Client: The target is the ribonuclease P protein component from Gammaproteobacteria: MSAQTYGKTLRLLSPGDFKQVFDKATFRAPHQHFMLLACSNGLEHPRLGLVISKKNVRHAVNRNRIKRQVREYFRLHQQELPAIDCIFLARRGLDQVDSPTLVKQLQAQFKRLSKKALRDNP

The starting design is a 94-residue minibinder: DEEEEEEREELISYLIILIHFIEKYMSDKLQKLVDKINKKLFKMNKKEIVKAFLEIFKQLKKEGNKKGIKIFKKYLKKHKNDQKDLKKIYKAIQ

In silico complex, binder last:
């Protein structure tokens, strides 16, 4: 019915899913304001999990705005990614980054992540 | 060279992940130390990043932060063979 319903197939669903990505972290793309972690999955599409703590992004309105921006970016660019489980890990200062800048940073870092994943599993 | 820069980025990534795992056990003093490191992290060379790991561990020890120490040691033990500098850090923290 809505884009959010379709988005559930693109999400890490369990604590175990998050743990596996953190444990393997085969592909990493660090950045000043966030980090991408990923590992190969056995699916036909990528998935995304978000780790945005109150300690790193204090106010809920900003956490929710960032979640929406990252999910939207991921949904729109999923075809450019191999079959990886990916975590977006927020770092301190992320809430001070304006929306156009964050989009550019996401593009750059997801491209770096994809390049690393394709190099190891072309 | 390209290999050296890749190793540096790996160290940065390992430090970021480690900070994430100890985050909820950090004192305000340790948080201030981590904030200083984060401000300069992407300009640090490998030796400075190794020093950053050790400064965090030293602060955890100084504060008697048993949970943070345990997490730090377990993480380094798990990854010590992934990269030469991590093995060096692991040996230094016993």

How does it sit?

Consultant: Every structure and binding effect here is inferred by computation, not observed. Binder helix 1 lies across target F22, P30, M35, L37 and L89, while its E6, E9 and E10 pair with target arginines. Helix 2 meets target P30 to Q32, K55, R91 and R92, and helix 4 reaches target D23.

Client: Each candidate mutates the best binder so far, the template. What about Q31F with L41I? Q31 hydrogen-bonds to target K55 and touches R92; L41 grazes target R91.

Consultant: Computed binding is about level, so the template stays. F31 rests against both target residues, perhaps offsetting the lost hydrogen bond.

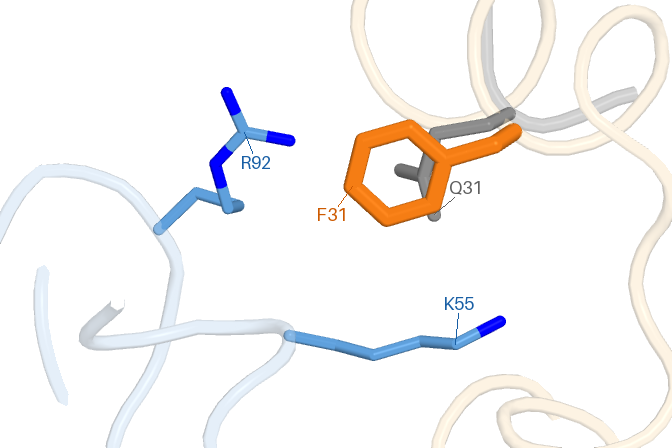
Q31F beside target K55 and R92, with the old side chain gray, the new orange and target residues blue. In every panel, a dashed line is a polar contact in that particular model; only those that persist from model to model count as bonds in the text.

Client: And E23M with D82N? E23 contacts target K55 and hydrogen-bonds to N56; D82, in helix 4, has no lasting contact.

Consultant: This is predicted to bind better and becomes the template. M23 gives up target N56 but keeps the packing and backbone hydrogen bond with K55. Methionine may suit lysine's hydrocarbon stem, though either mutation could be responsible.

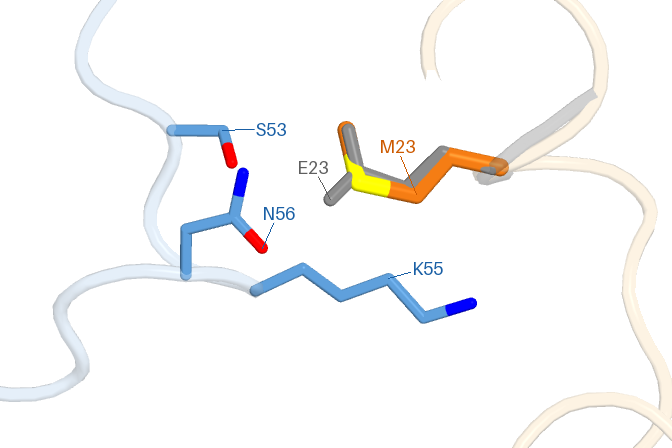
E23M near target S53, K55 and N56.

Client: What do S13L and N38L do? S13 nestles against target R28 and M35; N38 hydrogen-bonds to target Q32 and R91.

Consultant: Computed binding goes down sharply, and no reliable placement emerges. Leucine may crowd position 13, and it cannot make asparagine's side-chain hydrogen bond.

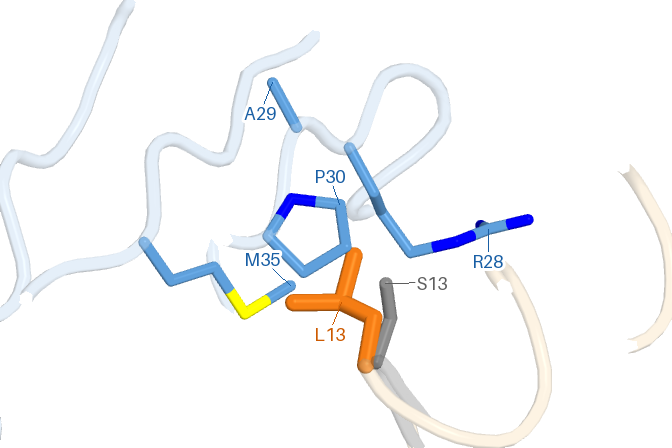
S13L overlaid on the earlier pose, near target R28, P30 and M35.

Client: E10 forms a salt bridge with target R28. What about E10D?

Consultant: The predicted effect is positive, and D10 joins the template. The bridge persists, so the contacts don't explain the gain; a shorter side chain may lose less freedom on pairing.

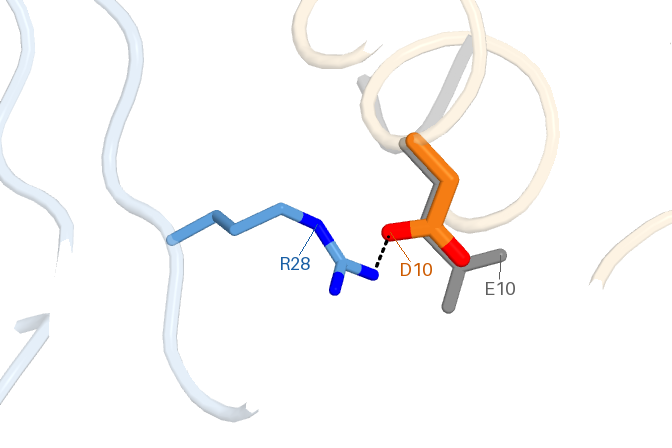
E10D beside target R28.

Client: And E9M with H20L? E9 pairs with target R112; H20 lies against target F22 and L89.

Consultant: That candidate is predicted to bind far worse. M9 touches target P30, and L20 keeps only L89. Losing both a charge pair and a ring contact is a plausible cause.

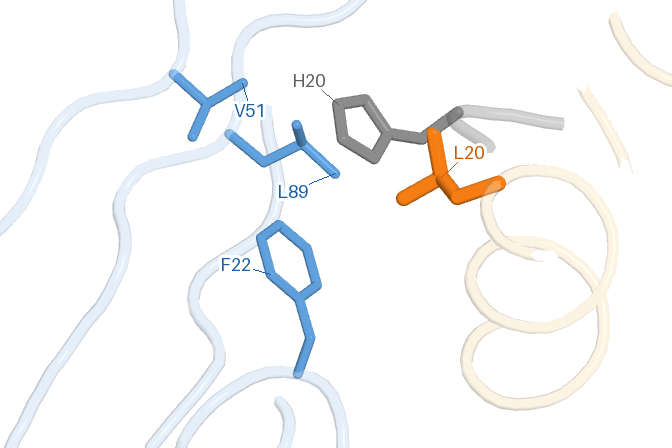
H20L among target F22, V51 and L89.

Client: How about E9Y, I12K and I16V? E9 bridges to target R112, I12 touches target P30, and I16 covers target M35 and R91.

Consultant: The predicted effect is strongly negative, with no dependable bound arrangement. Removing an acid, adding a lysine and trimming a hydrophobic side chain probably suits this arginine-rimmed nonpolar patch poorly.

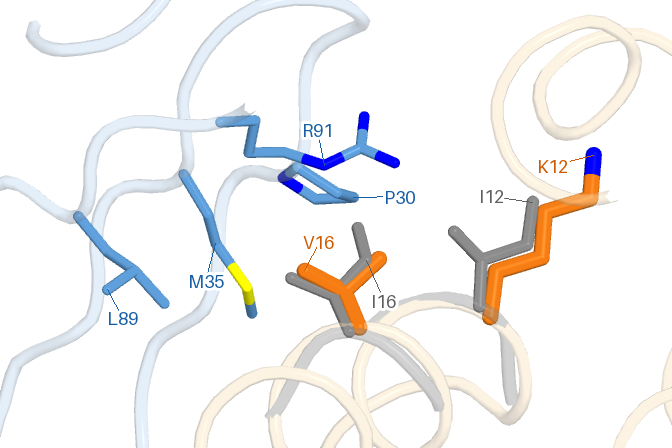
I16V and I12K overlaid on the earlier pose, near target P30, M35 and R91.

Client: In helix 2, D35 pairs with target R92, and L41 skims target R91. What of D35N with L41A?

Consultant: Computed binding drops a long way. N35 hydrogen-bonds to target R92 but lacks the charge, and binder Q31 loses that arginine. A41 still skims the target, though it might support the binder's fold less well.

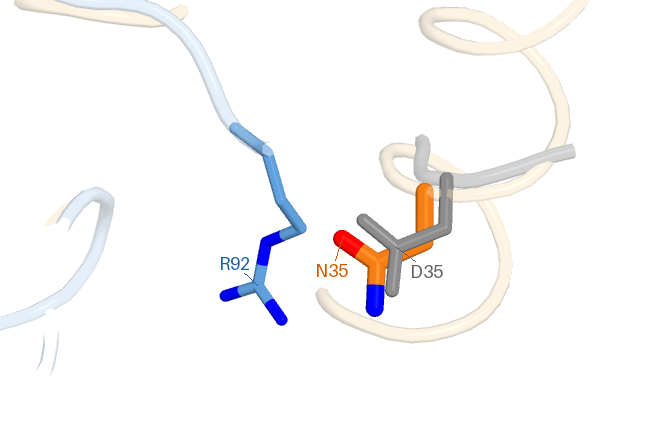
D35N beside target R92.

Client: And K24E, K73R and H79R? Binder K24, in a loop, and K73, in helix 4, lack stable contacts; H79 brushes target D23.

Consultant: Computed binding goes up, and all three enter the template. R79 hydrogen-bonds to the backbone of target F22 and D23, E24 grazes target K55, and binder Y14 gains target R28. Arginine's reach may help, but no mutation is isolated.

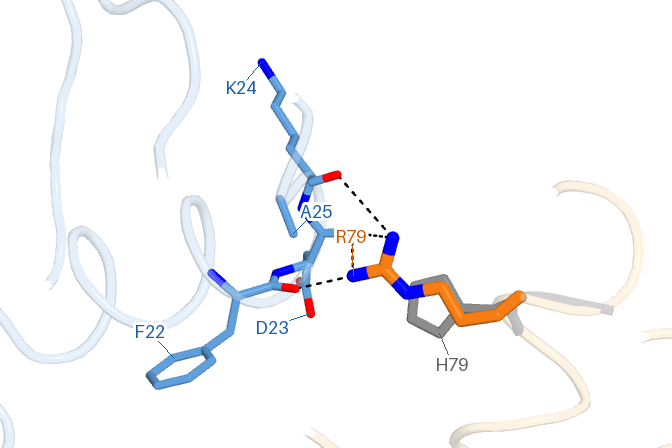
H79R beside target residues F22 to A25.

Client: What about E6L, S13W and M23W? The old residues contact target R119, the R28 and M35 pair, and K55, respectively.

Consultant: It is predicted to bind much worse, and its position on the target is uncertain. Tryptophan may not fit where serine sits, although the other mutations could contribute.

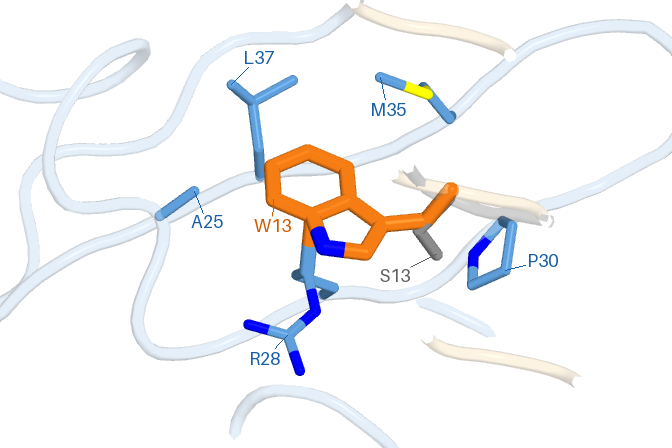
S13W among target R28, P30, M35 and L37.

Client: I17 rests on target M35. And I17V?

Consultant: The predicted effect is neutral, so I17 stays. V17 touches target F22, M35 and L37, suggesting that either branched hydrophobic residue fits.

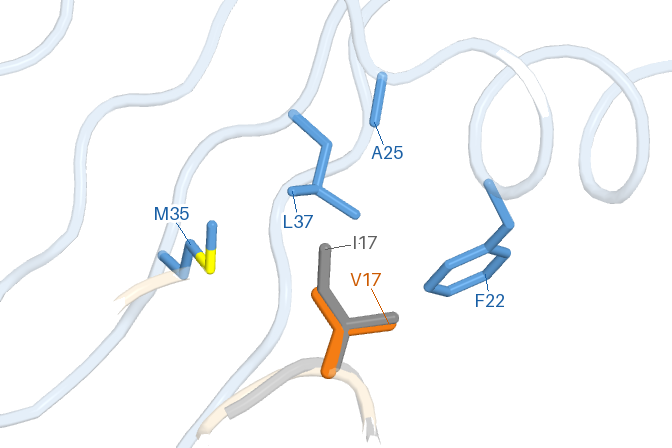
I17V near target F22, M35 and L37.

Client: What about E6Q, where E6 pairs with target R119?

Consultant: Computed binding hardly moves, and the template stands. Q6 loses the bridge and merely brushes target K116, so that pair seems dispensable.

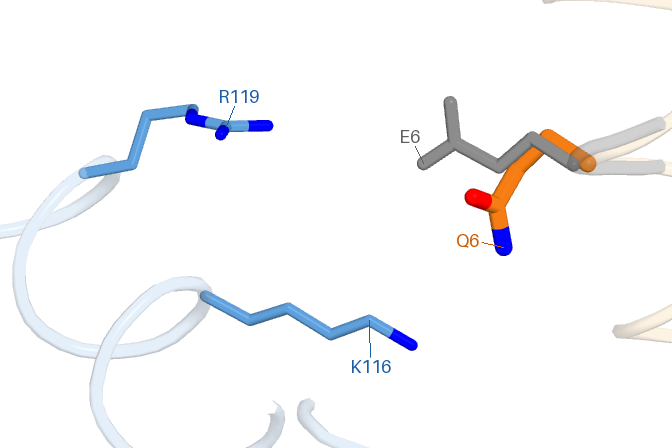
E6Q near target K116 and R119.

Client: And I16L, at the contact with target M35 and R91?

Consultant: Here the predicted effect is negative. L16 keeps both partners, but binder S13 loses target M35. The side chains are the same size, so their branching probably matters.

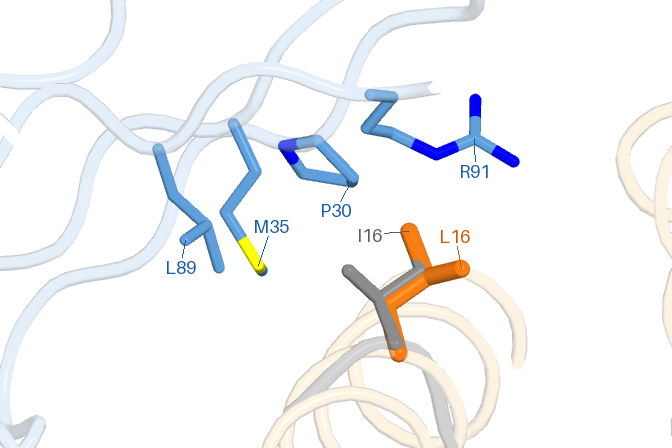
I16L among target P30, M35, L89 and R91.

Client: How do M26F, F42S and R79Y fare? Loop residue M26 grazes target K55, F42 covers target P30, H31 and Q32, and R79 bonds to the target backbone at F22 and D23.

Consultant: Computed binding falls steeply. F26 remains peripheral, S42 loses contact, and Y79 holds only target D23. Stripping away the ring at 42 likely contributes.

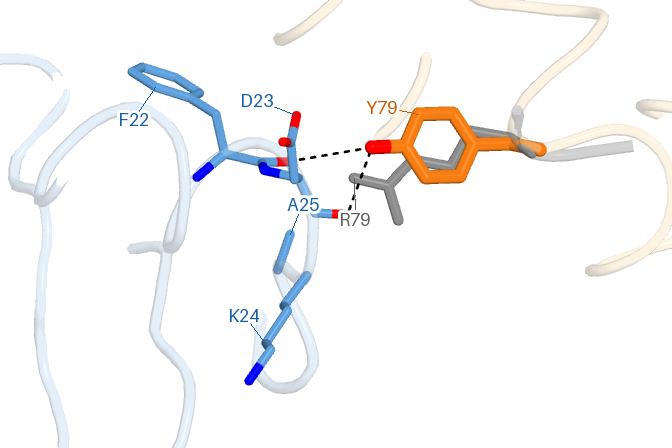
R79Y beside target residues F22 to A25.

Client: What if F42S, on that same patch, comes with D10I? D10 pairs with target R28.

Consultant: The pair is predicted to bind worse. S42 again makes no lasting contact, I10 scarcely reaches target R28, and binder N38 loses its bond to target Q32. Either mutation could carry the cost.

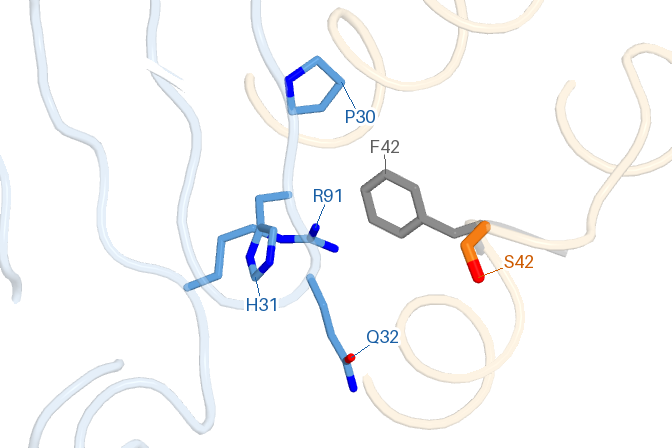
F42S near target P30, H31, Q32 and R91.

Client: And S13T with I16Q? Both old residues touch target M35, with S13 also on R28 and I16 on R91.

Consultant: The predicted effect is large and negative. T13 loses target M35; Q16 keeps its neighbors and hydrogen-bonds to target H31's backbone. That bond may not repay placing an amide on a greasy surface.

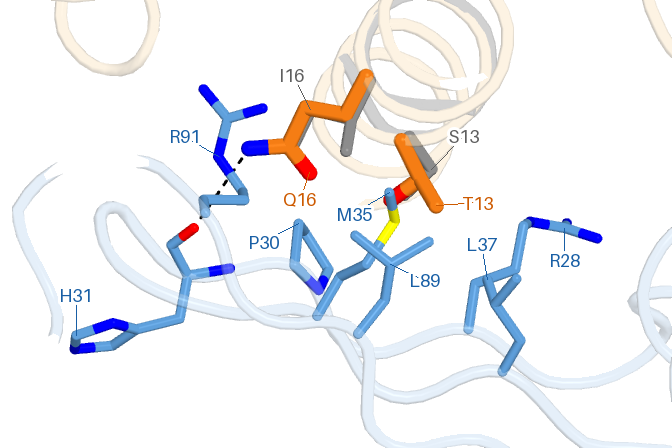
I16Q and S13T near target R28, H31, M35 and R91.

Client: F21 touches target F22, and K78 pairs with target D23. What about F21H with K78A?

Consultant: It is predicted to bind about equally, leaving the template unchanged. H21 keeps the ring contact while A78 lets go, suggesting that this salt bridge adds little.

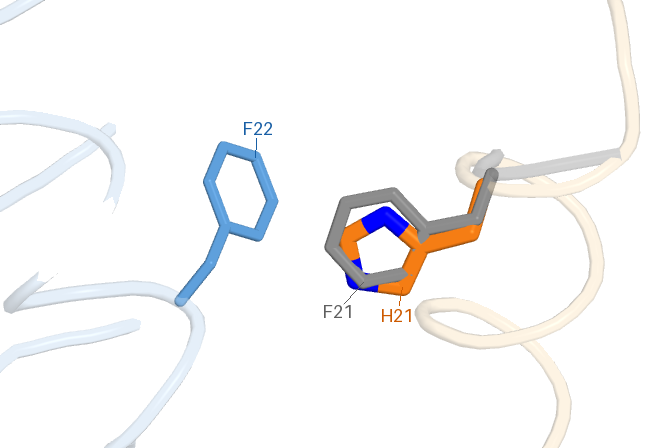
F21H beside target F22.

Client: And E9N, D10R and S13A? E9 now touches target P30 and pairs with R112 and K116; D10 pairs with target R28; S13 meets target R28 and M35.

Consultant: Computed binding goes down. A13 keeps serine's contacts, but N9 loses both bridges and R10 faces the like-charged target R28. Binder E6 switches to that arginine, apparently without making up for the poorer charge match.

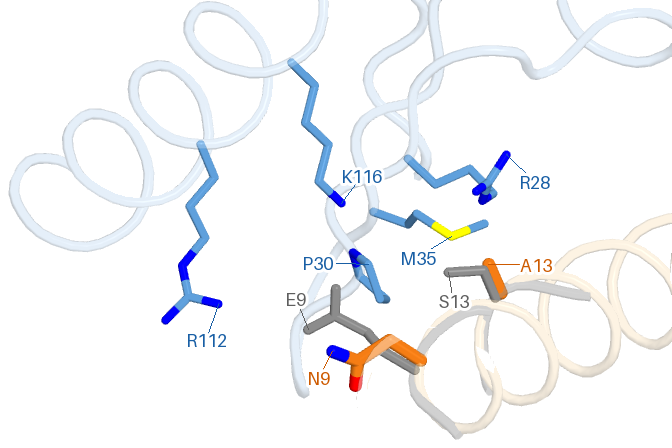
S13A and E9N near target R28, M35, R112 and K116.

Client: What of I12Q with Q31R? I12 sits on target P30, and Q31 on target R92.

Consultant: This one is predicted to bind far worse. Q12 hardly meets the proline, and R31 lands near target K55 and R92. Weaker packing and repulsion may both count.

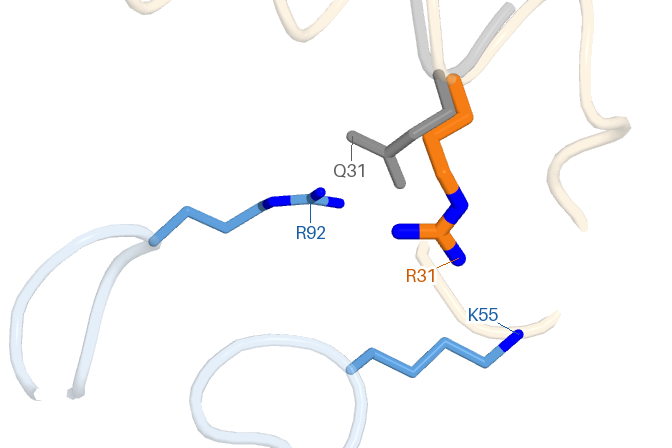
Q31R beside target K55 and R92.

Client: And F42E alone, where the ring covers target P30, H31 and Q32?

Consultant: Computed binding goes far down. E42 gains a salt bridge with target R91 but loses P30 and H31, and binder E9 and N38 shed contacts too. A charge pair apparently cannot replace this aromatic packing.

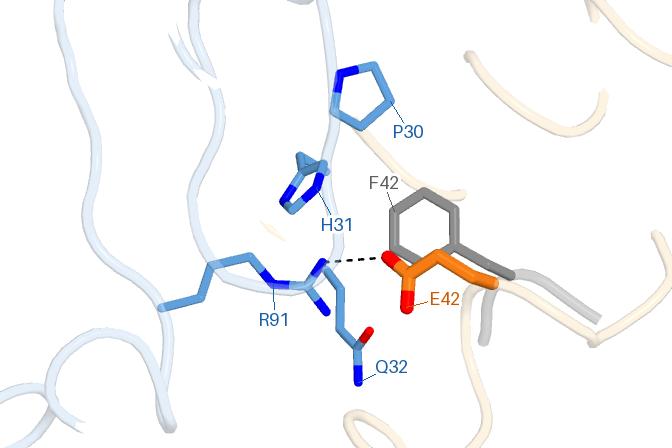
F42E near target P30, H31, Q32 and R91.

Client: Which design is best overall?

Consultant: The template carrying E10D, E23M, K24E, K73R, H79R and D82N. It has a confidently modelled interface and is predicted to bind far better than the start: DEEEEEEREDLISYLIILIHFIMEYMSDKLQKLVDKINKKLFKMNKKEIVKAFLEIFKQLKKEGNKKGIKIFRKYLKKRKNNQKDLKKIYKAIQ

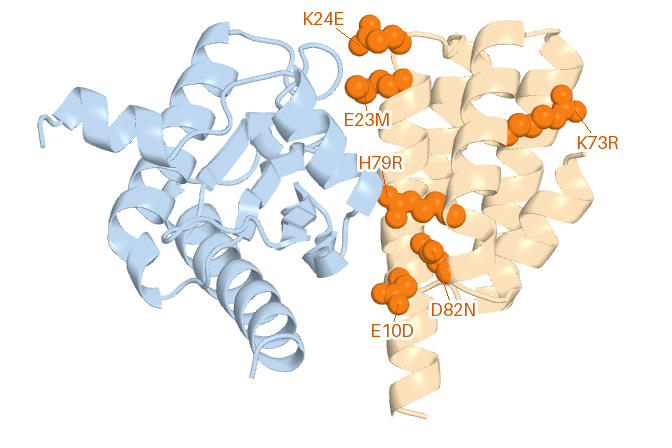
The final complex, with the target pale blue, the binder pale orange and mutated side chains as orange spheres.

Client: So what does this target want?

Consultant: The predictions favor a closely fitted nonpolar center over target P30 and M35. Single mutations support isoleucine's shape at binder position 16 and phenylalanine's packing at 42. Combined mutations suggest keeping hydrophobic I12, a small residue at 13, the ring of H20 and hydrogen-bonding N38.

Around that center, they favor acids at binder positions 9, 10 and 35 facing the target's basic residues, with aspartate over glutamate at 10. Binder M23 and R79 belong to favorable combinations, while positions 6, 17, 21 and 78 tolerate the changes tried.

They disfavor bulk at binder position 13, polar replacements at 12, 16 and 42, and positive charge at 10 or 31, though most of these warnings rest on mutations made together.